A nanobody against an ATP-binding cassette protein from Ruminobacter

A tryptophan on a helix near the end of the target's chain offers a broad aromatic face to a binder. Around it lie leucines and a row of charged side chains, on helices and the loops beside them. The target is an ATP-binding cassette domain-containing protein from Ruminobacter, possibly a single domain of it, and the binder is a nanobody, numbered sequentially along its chain. All structures and binding outcomes here come from prediction, and none has been measured.

Target sequence: MNFNLLPGKVTLVTGCSGSGKSTLLSILCGLLRPDSGKVFYGGDSIYDLDGHGLALLRNAKFGIVPQKCLLMSSLTVRENVMLPALYAGKNEKKVADKCGDLLSCLDIGSLSGRYPGELSGGEMRRVCIARAMINEPEYIFADEPTNDLDENGKKRVLSLLRESAWLGAGVLIVSHDPYAVSYADIKYGMNGGRLL

Starting nanobody: QVQLQESGGGLVQPGGSLRLSCAASGRLSSFYAMSWFRQAPGKEREFVAVANWWGDSTFYADSVQGRFTVSRDDAKNTVYLQMNSLKPEDTAVYYCAIASSLKSTRNPDYWGQGTQVTVSA

A model of the two together, with the target as the first chain:
Amino acid sequence: MNFNLLPGKVTLVTGCSGSGKSTLLSILCGLLRPDSGKVFYGGDSIYDLDGHGLALLRNAKFGIVPQKCLLMSSLTVRENVMLPALYAGKNEKKVADKCGDLLSCLDIGSLSGRYPGELSGGEMRRVCIARAMINEPEYIFADEPTNDLDENGKKRVLSLLRESAWLGAGVLIVSHDPYAVSYADIKYGMNGGRLL
Amino acid sequence: QVQLQESGGGLVQPGGSLRLSCAASGRLSSFYAMSWFRQAPGKEREFVAVANWWGDSTFYADSVQGRFTVSRDDAKNTVYLQMNSLKPEDTAVYYCAIASSLKSTRNPDYWGQGTQVTVSA
């Protein structure tokens, strides 16, 4: 199949559980090598990079919200969100300021000093989304980003993903949630590992 | 409160260049994005370019891609728009805008007064 993620647009892939949505997302963002075919970033095949080179690409250029959100339990919310930017060598003061803005936009600013063990599933997901956005990635890959959220939380998350696209990011959402439909510019269905 | 002052507009021939500047006065605890919009007579205001928080992440409208370059100097609270290979259709009032949060990027919090750019033979 050929699939092109457009900068500045929100692309939604829908389908039933087991349709291949999460596998497609994992392949496109460099987390799962495909059995065949290639994934290109800037004209270069990303799976031709060694493991270190691919990890640098993901940290610098991709924001990834996996289906299972894992945070480092020894770090606070703030520390978890800041880590990718500090790893990239960005200015700590600017990283802290952007972290504060992201947590506020996701209505979790008060959780900044908490640890992952103190969070609900929905709070964990919002921290994971903030972490994915901290570096202003060129592409954002979000696997079921509205899971474990109430209506207000879903709207906040989807609105921020759309705002990131407005600023130039190519955003991929894989989801079965009908709330995501009105936030997408481009929509695909998926069944049996095929785009419809 | 932030105030924005654009400068550098003017009259130029097709194929020419201009560099717009926009200085922010006032103290912000954070900026999210500094951007340029334009409005031609009788048309709606349209996006031109944005320099995101880190300044090395930029995005352009299709109509200006490859011809215009946006940059920012955070030490001076200034955003620039280098406009090359200007065409008559680039004639417009150009506005600087600042979004202070990701949630306000499509409806920026602060706007400048605008500066006229006219491209004519």

At the start, the binder's CDR2 loop lies against the target's Lys94, Lys98 and Glu136, while CDR3 reaches from Asp101 to Trp166. Each variant is built on the best design so far and compared with it.

With serine in place of Trp53 in CDR2 and phenylalanine in place of Thr105 in CDR3, computed binding goes up. The tryptophan lay against the target's Lys94, Asp97 and Lys98, whereas the small serine hydrogen-bonds to Lys98 and Glu136. Phe105 trades threonine's side-chain hydrogen bond to the target's Glu163 for packing against Trp166 as well as Leu167, a natural setting for an aromatic ring. Either mutation could be responsible, and both are carried forward.

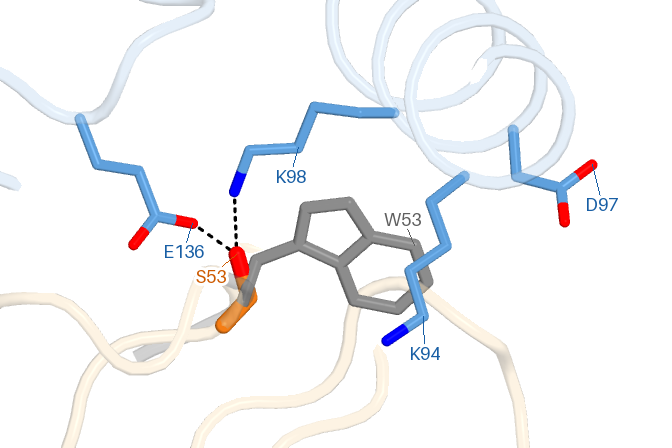
Serine in place of Trp53 near the target's Lys94, Asp97, Lys98 and Glu136, with the old side chain gray, the new one orange and target residues blue. Each close-up shows one of several predicted models, with close polar atoms joined by dashes; a bond that most other predictions lack is treated as absent in the text.

Leucine in place of both Ser53 and Phe105 scores far below that design. The model cannot place this nanobody reliably. Losing the serine's hydroxyl or the aromatic ring could each matter.

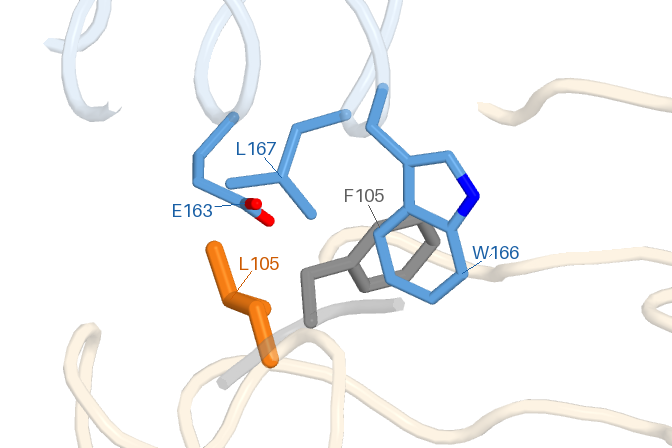
Leucine in place of Phe105, with the target's Glu163, Trp166 and Leu167.

Leucine in place of Trp54, in CDR2, is predicted to be severely damaging. The tryptophan touches the target's Lys90, Lys94, Val95, Lys98, Asn135 and Glu136, and hydrogen-bonds to the backbone of Ile134. Leucine is smaller and has no side-chain donor, which probably explains why no dependable complex emerges.

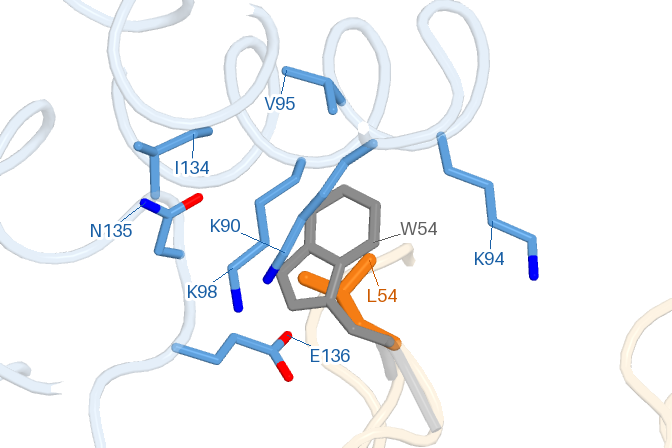
Leucine in place of Trp54, among the target's Lys94, Val95, Lys98 and Ile134.

Predicted affinity decreases sharply with arginine in place of Phe31, in CDR1. The ring rests on the target's Asp97, Lys98 and Asp101. Two aspartates might seem to invite a positive charge, but the variant's position becomes uncertain, suggesting that flat packing matters more here.

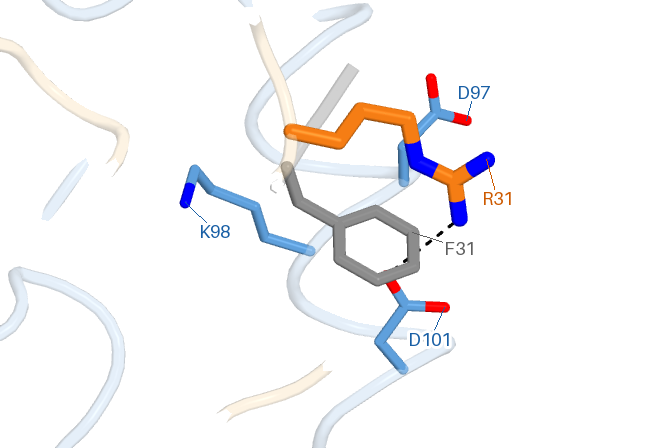
Arginine in place of Phe31, beside the target's Asp97, Lys98 and Asp101.

Tyrosine in place of Ser53 makes a poorer predicted binder. Like the original tryptophan, it leans on the target's Lys94 and Lys98. It keeps a backbone hydrogen bond to Glu136 but loses the serine's side-chain bonds, and the added packing apparently does not compensate.

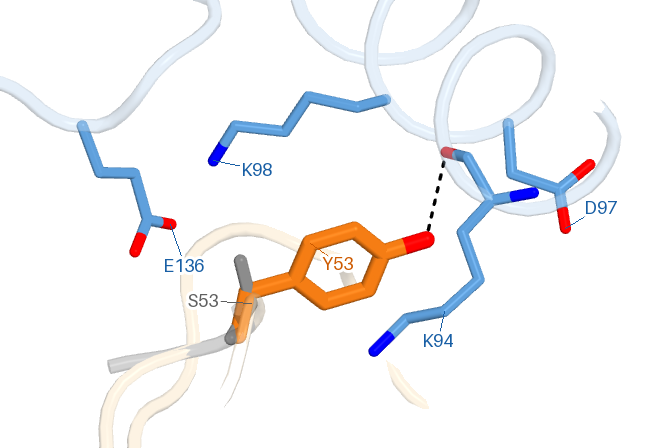
Tyrosine in place of Ser53, with the target's Lys94, Asp97, Lys98 and Glu136.

Glutamine in place of both Ser30 in CDR1 and Ser57 in CDR2 sends computed binding far down. Gln57 gains contact with the target's Glu138 and a hydrogen bond to the Glu136 backbone, while Gln30 loses the serine's bond to Asp97. That loss is a plausible cause, though the two mutations cannot be separated.

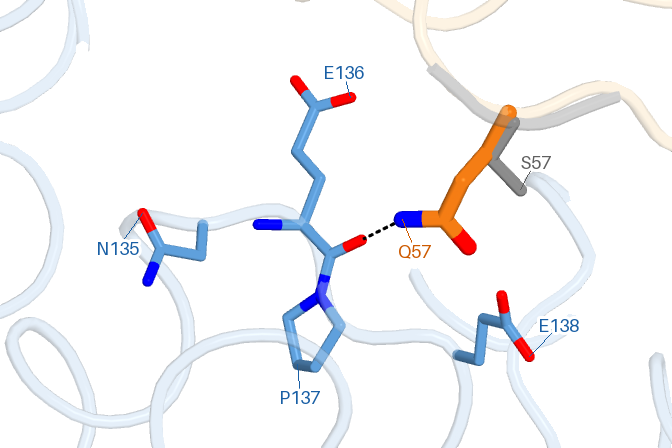
Glutamine in place of Ser57, along the target's Asn135 to Glu138.

A variant with threonine in place of Ser100 and tyrosine in place of Arg106, both in CDR3, scores far below the best design so far. Position 100 hardly meets the target either way. Tyr106 still touches the target's Trp166 and removes a positive charge near Arg162, but the backbone hydrogen bond to Glu163 disappears, which may contribute to the drop.

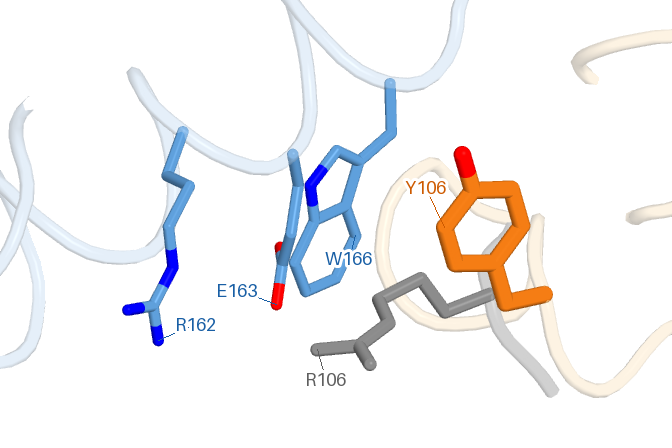
Tyrosine in place of Arg106, by the target's Arg162, Glu163 and Trp166.

Glutamate in place of Ser100 is predicted to be advantageous. The serine has no consistent target contact and the glutamate only grazes the target's Asp101, so the contacts do not explain the gain. Glu100 is carried forward.

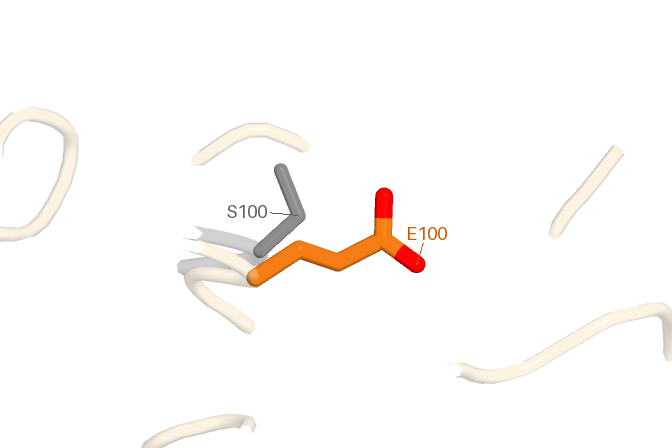
Glutamate in place of Ser100, with no target residue close enough to be drawn.

With valine in place of the binder's Leu102, in CDR3, predicted affinity increases. The backbone hydrogen bond to the target's Asp101 and the contact with Leu160 remain, but packing shifts from Glu163 to Cys105 and the target's own Leu102. The shorter side chain seems to sit better in this nonpolar patch, and Val102 is kept.

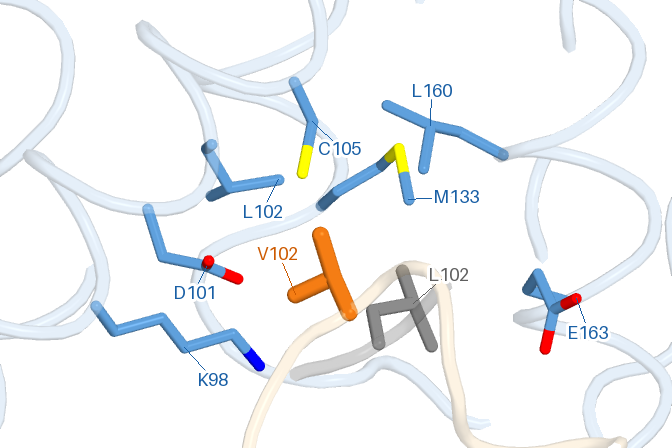
Valine in place of the binder's Leu102, facing the target's Asp101, Leu102, Cys105 and Leu160.

Computed binding goes down with aspartate in place of Ser30. The serine touches the target's Lys94 and hydrogen-bonds to Asp97, whereas aspartate sets one negative charge beside another. The likely repulsion may also explain why the binder's neighbouring Phe31 loses contact with the target's Asp97 and Asp101.

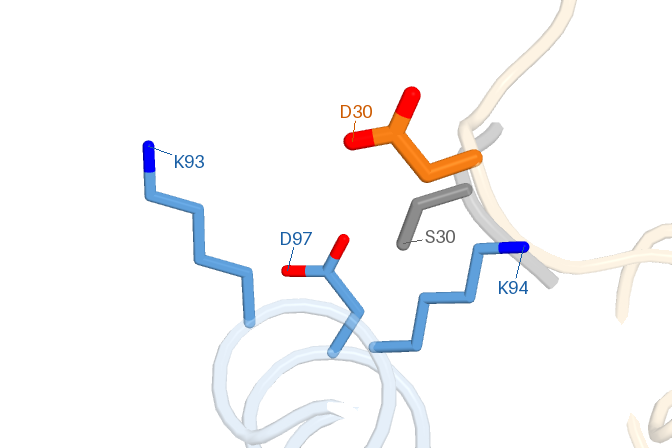
Aspartate in place of Ser30, near the target's Lys93, Lys94 and Asp97.

Alanine in place of Ser104, in CDR3, is predicted to be tolerated, scoring about the same. Both residues only brush the target's Glu163, so the hydroxyl seems to add little. Ser104 stays.

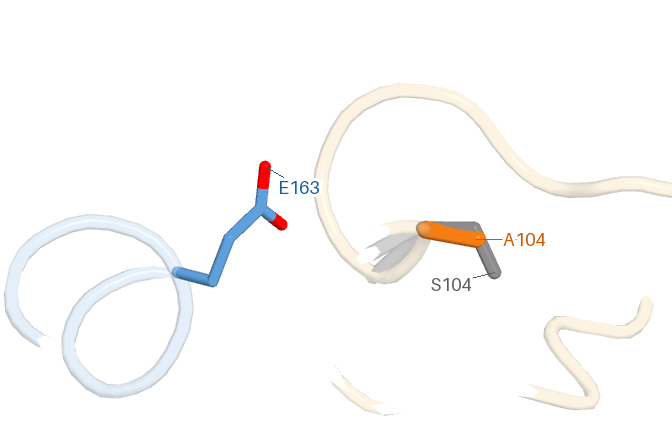
Alanine in place of Ser104, next to the target's Glu163.

Isoleucine in place of Phe59, in CDR2, gives a much poorer predicted binder. The ring spans the target's Pro7, Gly8, Leu167 and Gly168, and without it the model finds no convincing arrangement. Glycines leave backbone exposed, which a flat ring probably covers better than a branched chain.

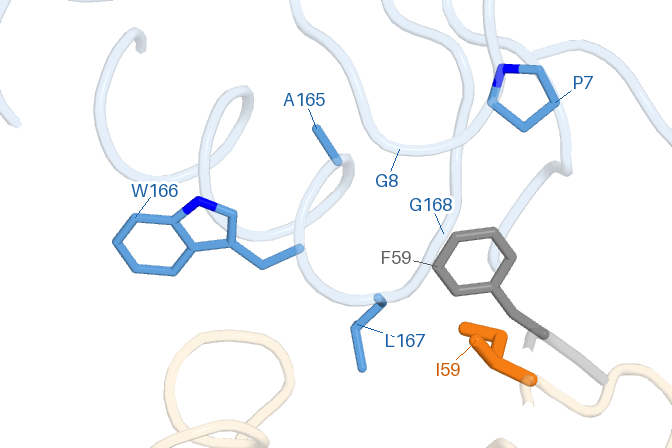
Isoleucine in place of Phe59, with the target's Pro7, Gly8, Leu167 and Gly168.

Glycine in place of Ser101 in CDR3, together with tyrosine in place of Phe105, is predicted to be very damaging. Glycine gives up the hydrogen bond to the target's Asp101, and Tyr105 touches Trp166 and Leu167 but loses Glu163. The binder's Phe47 and Val50 also come away from Trp166 and Leu167 respectively. Either mutation might have shifted the interface.

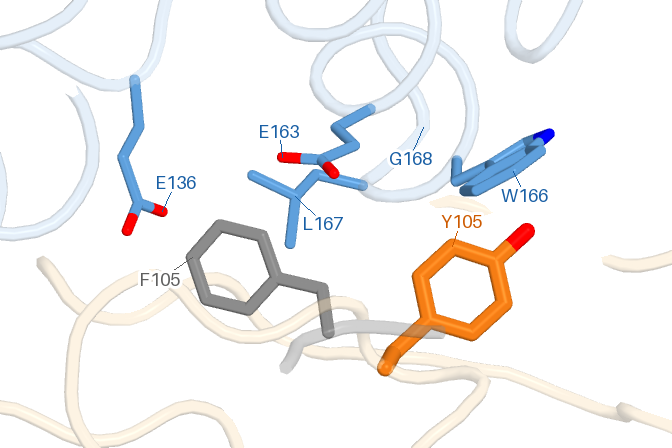
Tyrosine in place of Phe105, among the target's Glu163, Trp166 and Leu167.

Isoleucine in place of Val102 scores below the best design so far. It keeps valine's contacts and adds the target's Met133, but the binder's Phe31 loses Asp97 and Phe47 loses Trp166. The extra carbon may prop the surfaces apart, consistent with leucine also trailing valine.

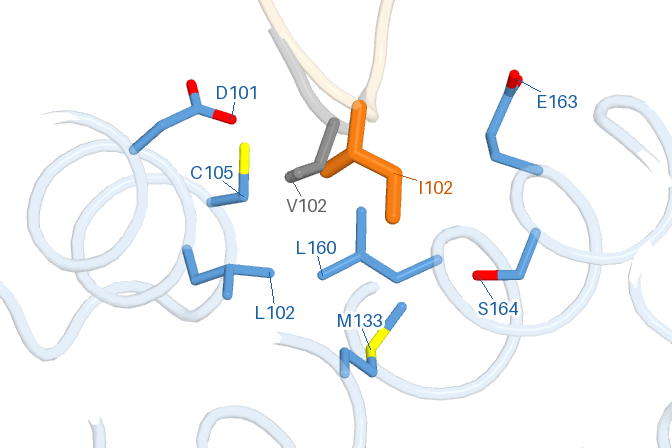
Isoleucine in place of Val102, with the target's Leu102, Cys105, Met133 and Leu160.

Predicted affinity decreases steeply with leucine in place of Val102 and serine in place of Lys103. Leucine returns to its earlier contacts, and serine scarcely reaches the target's Cys105, against which the lysine packed. The binder's Phe31 and Phe47 lose contacts too. Leucine alone carried a smaller penalty, so shortening Lys103 probably adds to the loss.

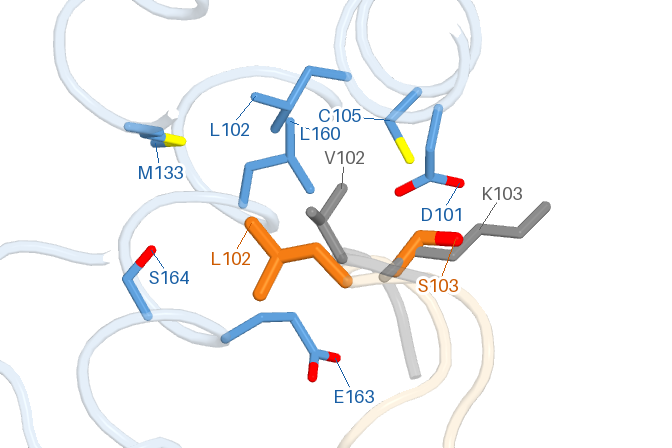
Leucine in place of Val102 and serine in place of Lys103, near the target's Cys105, Leu160 and Glu163.

Arginine in place of Asn52 in CDR2, paired with tyrosine in place of Phe105, scores far lower. Despite its complementary charge, arginine merely touches the target's Glu136, to which asparagine hydrogen-bonds. Tyr105 again loses Glu163, and the binder's Asp56 loses its salt bridge to Lys90. Both variants containing Tyr105 fare badly, but neither isolates it.

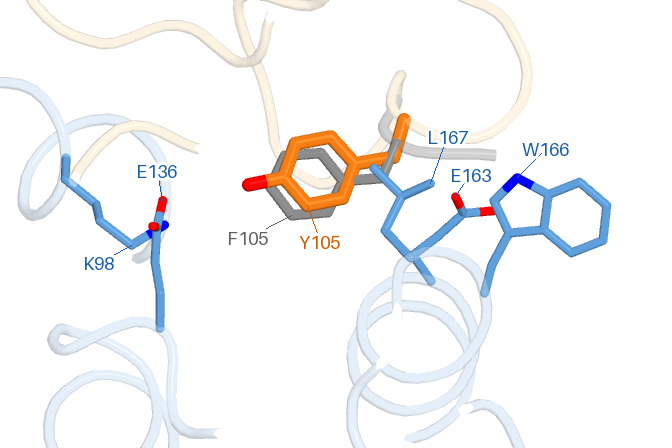
Tyrosine in place of Phe105, with the target's Glu136, Glu163, Trp166 and Leu167.

With phenylalanine in place of Ser53, computed binding goes down a long way, and the modelled complex is unreliable. The ring cannot reproduce the serine's side-chain hydrogen bond to the target's Glu136. As with tyrosine, bulk seems a poor substitute, though the contacts do not explain why this loss is larger.

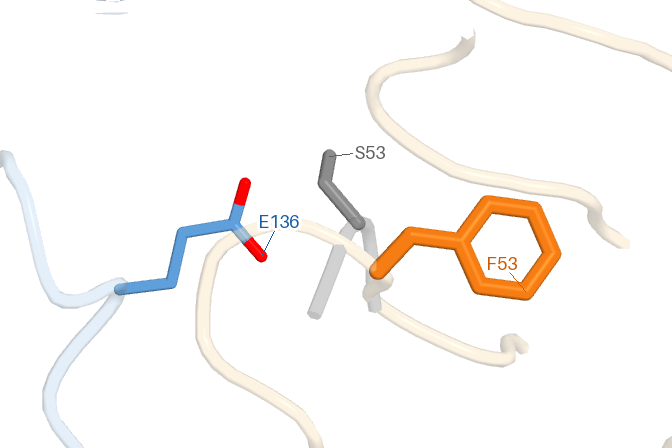
Phenylalanine in place of Ser53, laid onto the earlier design's pose beside the target's Glu136.

Glutamate in place of Trp54 is a far poorer predicted binder, with no trustworthy placement. The target's three nearby lysines might appear to welcome an acid, but the tryptophan packs against them and Val95 while donating a hydrogen bond. Taken with the leucine result, this suggests that neither charge nor hydrophobicity alone replaces the indole.

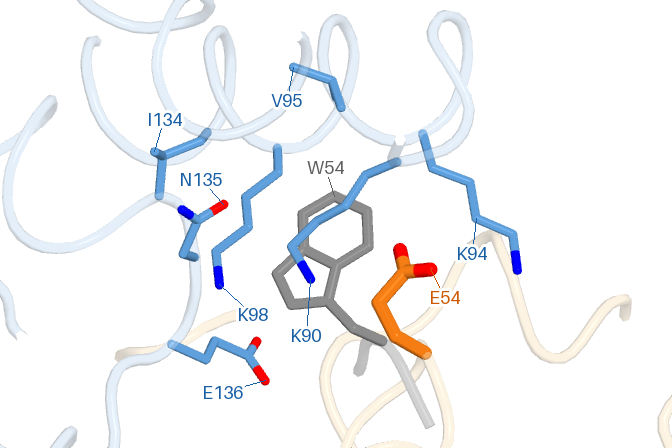
Glutamate in place of Trp54, laid onto the earlier design's pose among the target's Lys90, Lys94, Val95 and Lys98.

The best design overall carries Ser53, Glu100, Val102 and Phe105. It is a far better predicted binder than the starting nanobody, and its interface is modelled with confidence.

Final nanobody: QVQLQESGGGLVQPGGSLRLSCAASGRLSSFYAMSWFRQAPGKEREFVAVANSWGDSTFYADSVQGRFTVSRDDAKNTVYLQMNSLKPEDTAVYYCAIAESVKSFRNPDYWGQGTQVTVSA

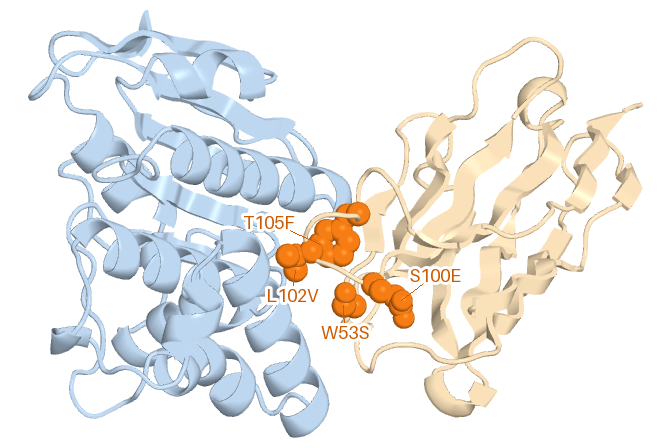
The final complex, with the target pale blue, the binder pale orange and the side chains that differ from the start as orange spheres.

Against this target, the predictions favor aromatic rings at three well-supported binder positions: Trp54 among the target's lysines and Val95, Phe31 over Asp97 to Asp101, and Phe59 across Pro7, Gly8 and Gly168. Phe105 by Leu167 also belongs to the best design, though it is never tested alone. The patch formed by the target's Leu102, Cys105 and Leu160 prefers a compact valine to leucine or isoleucine. Glutamate is favored at binder position 100 for unclear reasons, while position 104 accepts serine or alanine.

The predictions also favor small hydrogen-bonding side chains opposite the target's acids: Ser30 at Asp97 and Ser53 at Glu136. With weaker evidence, they support keeping the binder's Asn52, Ser101, Lys103 and Arg106. They argue against bulk at position 53, a negative charge beside the target's Asp97, and trading a well-packed ring for a charge merely because an opposite charge lies nearby.